# Nanobody variants against a DUF4258 domain-containing protein

The target is a DUF4258 domain-containing protein from Cyanophyceae.

Target sequence: MNQQPDYQVEKTALIKELSLLGIKHTPEKIVRIARQPDGKIVFLEEGNTEAGLQHILENHFDQFTDVGIEPHQIPDAVIAAVTQGRIVGYQGRKKTRLIYEVSFNSKIHYIAVTISNNGYIVGANPRTSP

Starting nanobody: EVQLVESGGGLVQPGGSLTLSCAASGFTSRFLYMAWYRQAPGKKRELVAGIYFVGLAYYMDSVKGRFTISRDNAKNSVYLQMNSLRAEDTAVYYCATLSFTSGSYYSGGPPDLWGQGTLVTVSS

Predicted complex (target, then binder):
């Protein structure tokens, strides 16, 4: 079985790229960072009550666990959705929250994610259907 | 390299209490999520309780109301207060966490850092 590159090495390189591109971020608070298939960098920070991982946990923790995503897996499920998932819809009036269909834990999940223009993951919630 | 060291296990009578501690020793960053797992003889390891950096806690159904997980972010430590202990709580208890140094990003697999375990025996 082939192993992926060391995530810490990839994370360090992507964070450096954010700095070179002038993208606002707090490096020491980045929980997950990855490149989407189209080349854009997306990142999930620890955040606060309004955005990021804290916001996701405070508003949707039970929803994630109810669909079989274990507590420690929530950041991984969100990043997997936006890097490996297929867009199958959108949520909200401005259509800014895209719904991703993704295989996670050998099960199909639908995860709606809002990503800002600069790649910051603002919020996410699981869904039972597209 | 970070090491997780559990302590506080022992022999206790049914209905009794124990406090387990898990200290991260080493020199790396804060942990996003820390949890207690347990494994009884002949059983698979199971999640008991977990806590995120913001204090949000999760408990398996059989321990809700009896166990309380807490963390001290300044000490990179996690505690499990176990009250009203029962014979079925007998197990080796492990603390575990996700490290930012882990190699697998998208597997959804188990935590990648584990302590050596501390034995809790609940017996008359």
């Amino acid at each position: 079985m082939n192993q992926q590159p060391d995530y810490q090495v990839e994370k360090t390189a992507l964070i450096k790229e954010l700095s070179l591109l002038g993208i606002k971020h707090t490096p020491e608070k980045i929980v997950r960072i990855a490149r989407q298939p189209d080349g854009k960098i997306v990142f999930l920070e620890e955040g606060n009550t309004e955005a990021g991982l804290q916001h996701i946990l405070e508003n949707h923790f039970d929803q994630f666990t109810d669909v079989g995503i274990e507590p420690h897996q929530i950041p991984d499920a969100v990043i997997a959705a936006v890097t490996q998932g297929r867009i199958v819809g959108y949520q909200g009036r401005k259509k800014t929250r895209l719904i991703y269909e993704v295989s996670f834990n050998s099960k199909i999940h639908y995860i709606a994610v809002t990503i800002s223009n600069n790649g910051y993951i603002v919020g996410a919630n699981p869904r039972t259907s597209p | 390299e970070v090491q997780l060291v559990e302590s506080g296990g022992g022999l206790v009578q049914p209905g009794g209490s124990l406090t387990l501690s898990c200290a991260a020793s080493g020199f790396t960053s804060r942990f996003l999520y820390m949890a207690w797992y347990r494994q009884a003889p002949g059983k698979k390891r199971e999640l008991v309780a977990g806590i995120y950096f913001v204090g949000l806690a999760y408990y398996m159904d059989s321990v809700k109301g009896r166990f309380t997980i807490s963390r001290d972010n300044a000490k990179n430590s996690v505690y499990l207060q176990m009250n009203s202990l029962r014979a079925e709580d007998t197990a080796v208890y492990y603390c575990a966490t996700l490290s930012f140094t882990s190699g697998s990003y998208y597997s959804g697999g188990p935590p990648d850092l584990w302590g050596q375990g501390t034995l809790v025996t609940v017996s008359s």

Every structure and binding outcome here is computed, and nothing has been measured.

## The aromatic contacts

Step 1 applies Y58D/Y105G to the starting design, our first baseline. Binder Y58 in CDR2 rests against target F61 and P71, while Y105 in CDR3 lies along target P5, D6 and Y7 and hydrogen-bonds to their backbone. The pair seems to diminish predicted affinity and is dropped. D58 still reaches the same partners, but G105 only grazes target Y7 and D76. Losing the ring at 105 is a plausible cause, though a charge beside target F61 may also hurt.

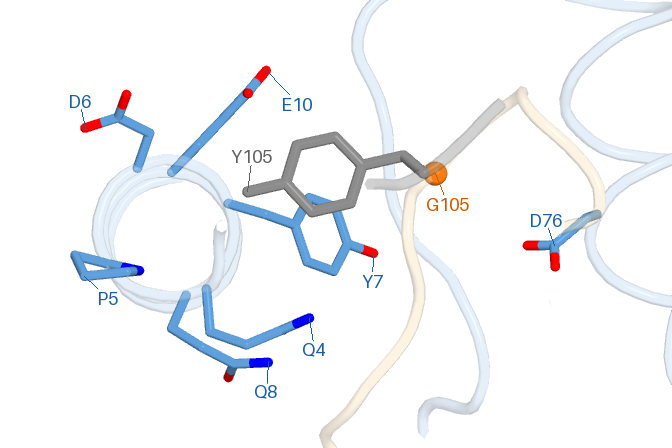
Y105G near target P5, D6 and Y7, with the old side chain in gray, the new residue in orange and target residues in blue. These views use one predicted model apiece and draw its polar contacts as dashes; the text follows the consensus of the predictions, so the two can differ.

Step 2 tries Y33R/Y58H, replacing the CDR1 tyrosine that contacts target P71 and H72 and the CDR2 tyrosine on target F61 and P71. These mutations are expected to weaken the complex greatly, so the baseline stays. The variant cannot be placed reliably on the target, which leaves no contacts to explain the result.

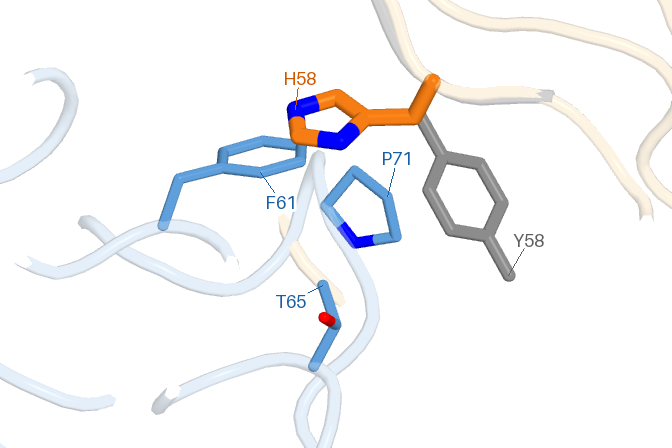
Y58H laid onto the earlier design's pose, beside target F61, T65 and P71.

Step 3 is Y33W/Y105F, changing the tyrosine on target P71 and H72 and the one bonded to the backbone of target P5 through Y7. With these mutations, the complex is predicted to form far more readily, and this becomes the baseline. W33 keeps the same partners, while F105 gives up the hydrogen bonds and settles against target Y7, E10 and A34. A broader ring at 33 and a less polar one at 105 may both improve packing, but their contributions cannot be separated.

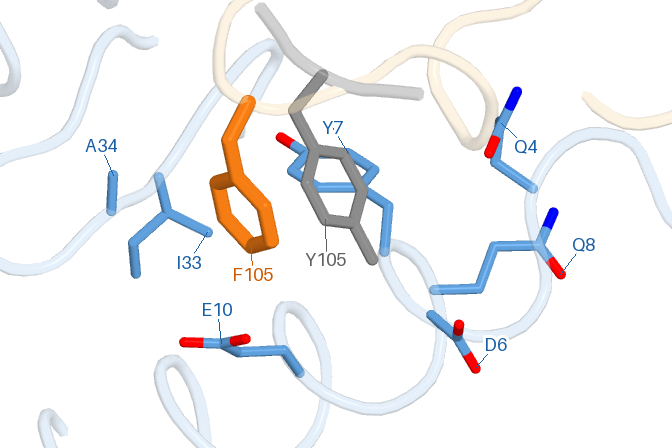
Y105F among target Y7, E10, I33 and A34.

## CDR2 and the far end of CDR3

Step 4 makes F53K/S107I. Binder F53 in CDR2 leans on target E46, and S107 in CDR3 just brushes target F104. The pair seems to lower modelled affinity and is not kept. K53 forms a salt bridge with target E46, while I107 only skims target N105. The new ion pair may not repay the cost of stripping water from its charges.

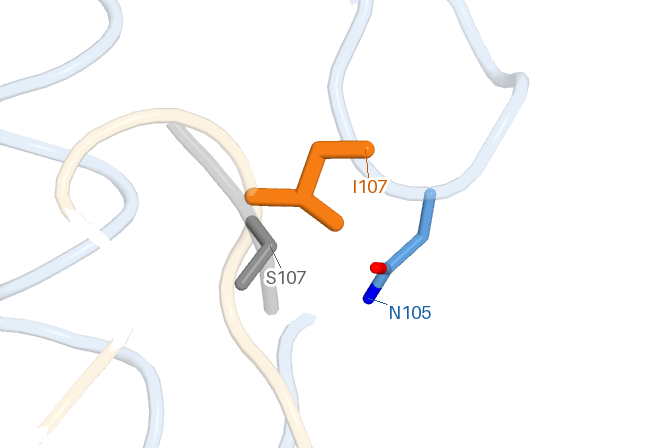
S107I beside target N105.

Step 5 tests Y106N alone, at a CDR3 position that lies against target Q84 in this baseline. Y106N is expected to leave the complex about unchanged, and Y106 stays. The asparagine keeps that contact and adds a hydrogen bond to it, suggesting that a small polar residue can stand in for the ring.

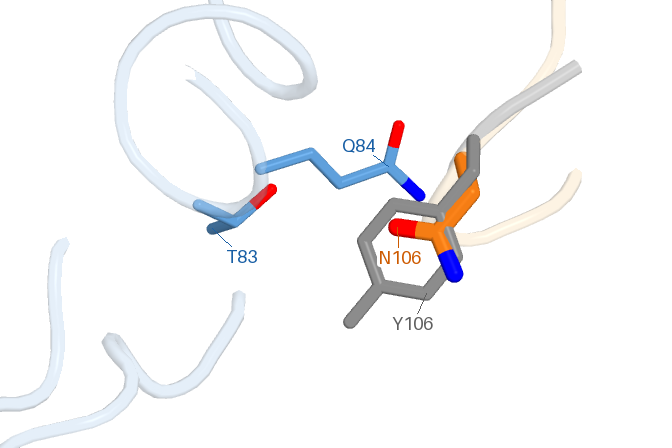
Y106N with target T83 and Q84.

Step 6 is Y58D/G108N. Binder Y58 covers target F61 and P71, and the backbone of G108 in CDR3 hydrogen-bonds to target Q73. Upon mutation, the modelled complex forms far less readily, so neither change is retained. The binder shifts, and neither new residue holds a consistent contact. Framework L47 also leaves target P71, and binder Y52 leaves target P75. Aspartate may suit this nonpolar patch poorly, or the loop may need glycine's flexibility at 108.

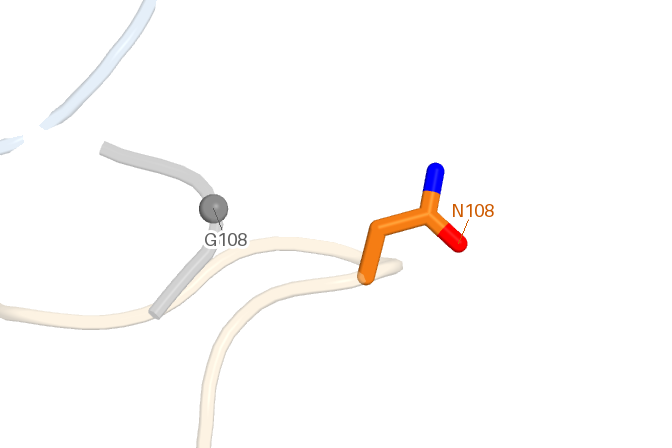
G108N with the old binder laid onto the new pose and no target residue close enough to draw.

## CDR3 and the surface around target R32

Step 7 introduces L98N/D112G at the two ends of CDR3. L98 makes only glancing contact with target R32 and H72, as D112 does with target Q3. The pair appears to reduce computed affinity and is set aside. N98 contacts target H72 and bonds to its backbone, while G112 has no lasting partner. Elsewhere, binder R30 loses its bond to the target E28 backbone, and binder Y52 and F100 come off target P75 and V31, respectively. The original residues may therefore support the loop's shape.

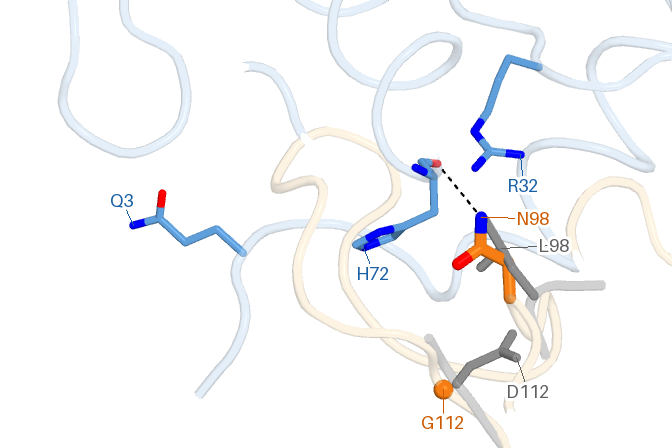
L98N/D112G with target Q3, R32 and H72.

Step 8, G103D/G109H, replaces two CDR3 glycines. G103 sits at the fringe of target Y7 and R32, and the G109 backbone bonds to target H72. The mutations are expected to weaken the complex, and the baseline holds. D103 now presses on target Y7 and H109 keeps the backbone bond, so the contacts do not explain the loss. Loop strain is one possibility.

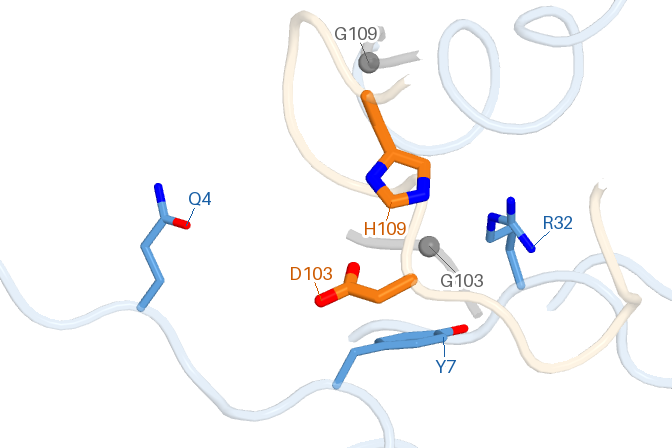
G103D/G109H near target Q4, Y7 and R32.

Step 9 makes F100Y/T101D in CDR3. F100 lies against target V31 and E46, with a backbone hydrogen bond to target K11, while T101 lightly touches target Y7, Q8 and K11. After this change, the complex is predicted to form more readily, and both mutations join the baseline. Y100 keeps those contacts and adds a hydrogen bond to target E46. D101 meets target Q8 and forms a salt bridge with K11. Together these polar matches probably outweigh the loss of binder F53's contact with target L53 and G108's bond to target Q73.

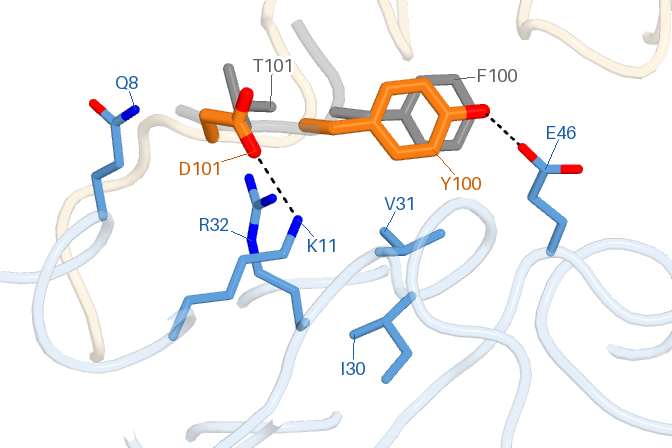
F100Y/T101D with target Q8, K11, V31 and E46.

## CDR1 and the patch around target E46

Step 10 is R30N/G103W. Binder R30 in CDR1 forms a salt bridge with target E46 and bonds to the E28 backbone, while G103 grazes target Y7 and R32. The pair seems to diminish predicted affinity and is discarded. N30 has no stable partner, and W103 rests on target Y7. Binder L98 gains contact with target H72, and G108 regains its bond to target Q73. Losing the arginine's interactions may outweigh these gains, though bulk at 103 could also contribute.

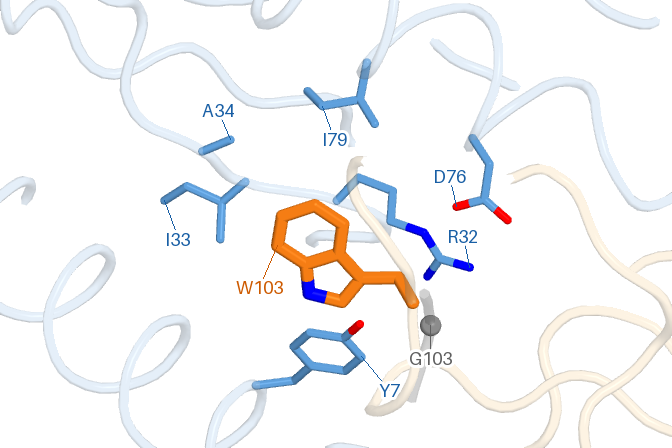
G103W among target Y7, R32, A34 and D76.

Step 11 tests F53S, removing a ring that now lies only against target E46. F53S is expected to strengthen the complex and is carried forward. The serine itself hardly reaches target E46, but binder V54 now contacts that residue and Y100 gains target I30. In exchange, binder Y52 leaves target F61, F105 leaves target A34, and S102 loses its backbone bond to target R32. A small side chain at 53 probably lets its neighbors settle more favorably.

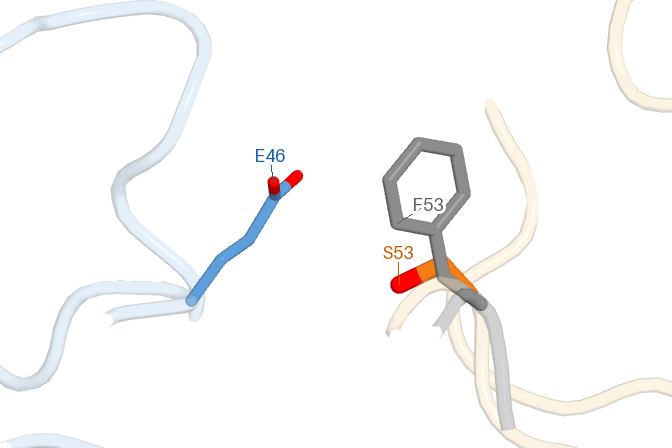
F53S beside target E46.

Step 12 makes S29G, at a CDR1 position with no persistent target contact. With S29G, the modelled complex forms about as readily, and S29 is retained. Glycine finds no partner either, which fits a position outside the interface.

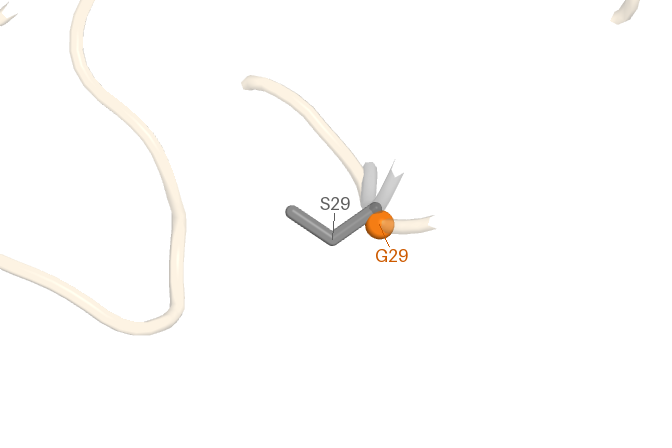
S29G, with no target residue near enough to draw.

## The rim of the interface

Step 13 tries S99D/F105L in CDR3, where S99 skims target R32 and F105 contacts target Y7. The pair seems to leave predicted affinity intact, and the baseline is unchanged. D99 still only brushes target R32, while L105 reaches target Y7 and E10. Binder Y52 recovers target F61 as Y100 loses target I30. Leucine apparently supplies enough nonpolar surface at 105.

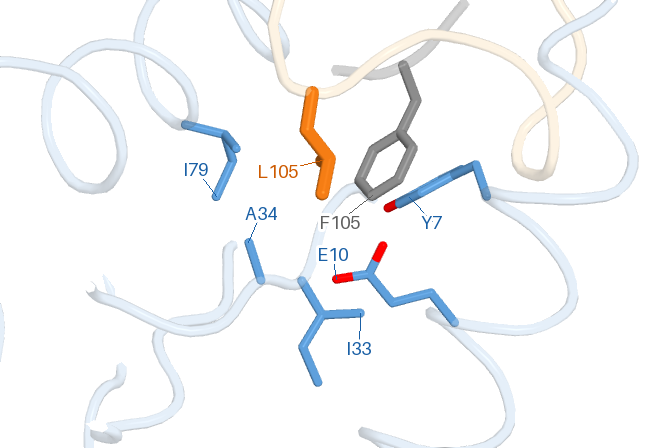
F105L near target Y7, E10 and A34, with the old binder laid onto the new pose.

Step 14 is S53K/G109L. Binder S53 is in marginal contact with target E46, and the G109 backbone bonds to target H72 and Q73. The combination is expected to weaken the complex and is dropped. K53 forms a salt bridge with target E46. L109 touches target N2 and keeps the H72 bond but loses the one to Q73. Binder S102 and F105 regain target R32 and A34, respectively. Crowding at either mutated position could account for the decline.

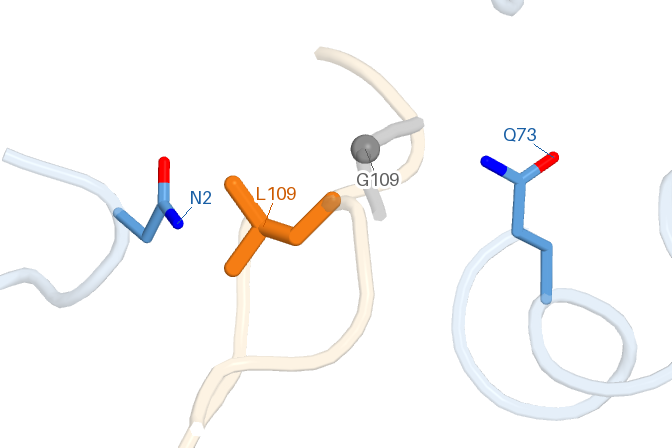
G109L with target N2 and Q73.

Step 15, Y58A/Y106A, trims the ring on target F61 and P71 and the ring now on target A34. After both mutations, the complex is predicted to form about as readily, and the tyrosines stay. A58 still contacts target F61, while A106 only grazes target Q84 and S103. Binder S102 regains its bond to target R32, and F105 picks up target D76. Neither ring looks essential here, perhaps because these adjustments compensate.

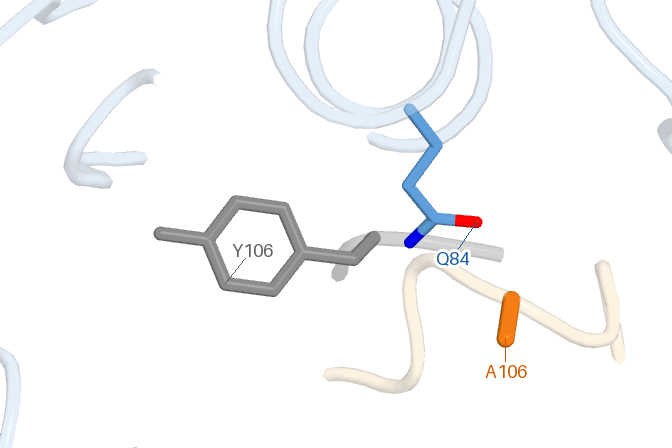
Y106A beside target Q84, with the old binder laid onto the new pose.

Step 16 makes S107V, where the serine lightly touches target D76 and F104. S107V seems to leave computed affinity intact and is not adopted. Valine merely brushes target F104, probably too little for its hydrophobicity to matter.

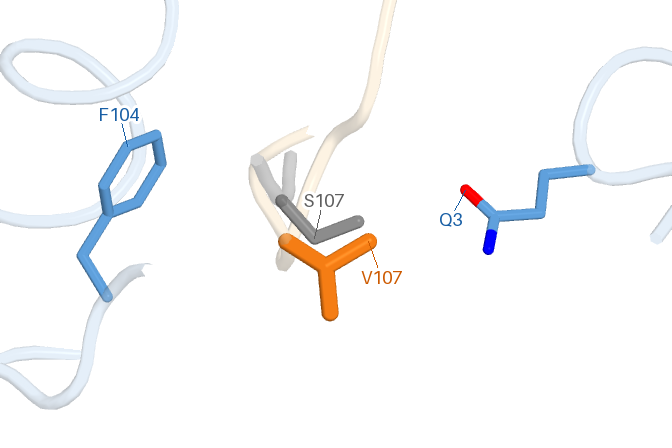
S107V near target Q3 and F104.

## The interface as a whole

The best design comes from step 11. It carries Y33W/F53S/F100Y/T101D/Y105F and is predicted to bind far better than the start, with a confidently modelled interface.

Final nanobody: EVQLVESGGGLVQPGGSLTLSCAASGFTSRFLWMAWYRQAPGKKRELVAGIYSVGLAYYMDSVKGRFTISRDNAKNSVYLQMNSLRAEDTAVYYCATLSYDSGSFYSGGPPDLWGQGTLVTVSS

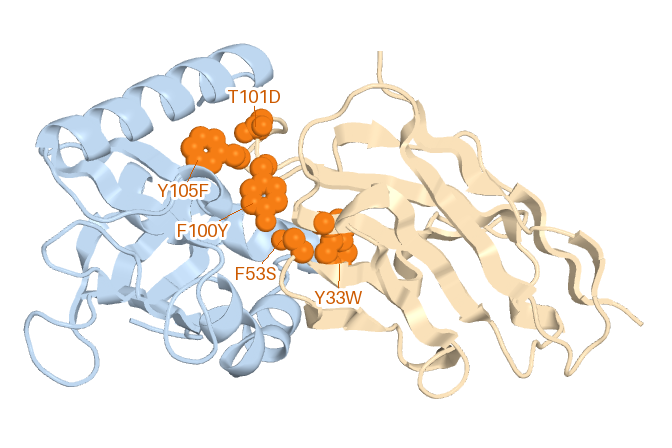
The final complex, with the target in pale blue, the binder in pale orange and side chains that differ from the start as orange spheres.

The predictions favor a binder that covers target P71 and H72 with aromatic and nonpolar residues, here W33, L47, Y52 and P111, with binder L56 extending the contact to target L57. They also favor matched polar groups: binder R30 and Y100 facing target E46, and binder D101 facing target K11. Binder position 105 does well with phenylalanine or leucine against target Y7. Position 53 does best with a small serine, the only gain traced to a single mutation.

Binder positions 29, 106 and 107 tolerate the single substitutions tried, and 58 accepts alanine alongside Y106A. The predictions argue against aspartate or histidine at 58, arginine at 33, lysine at 53, removing R30, changing L98 and D112 together, and replacing the CDR3 glycines at 103, 108 and 109. Each of those warnings comes from paired mutations, so the individual blame remains uncertain.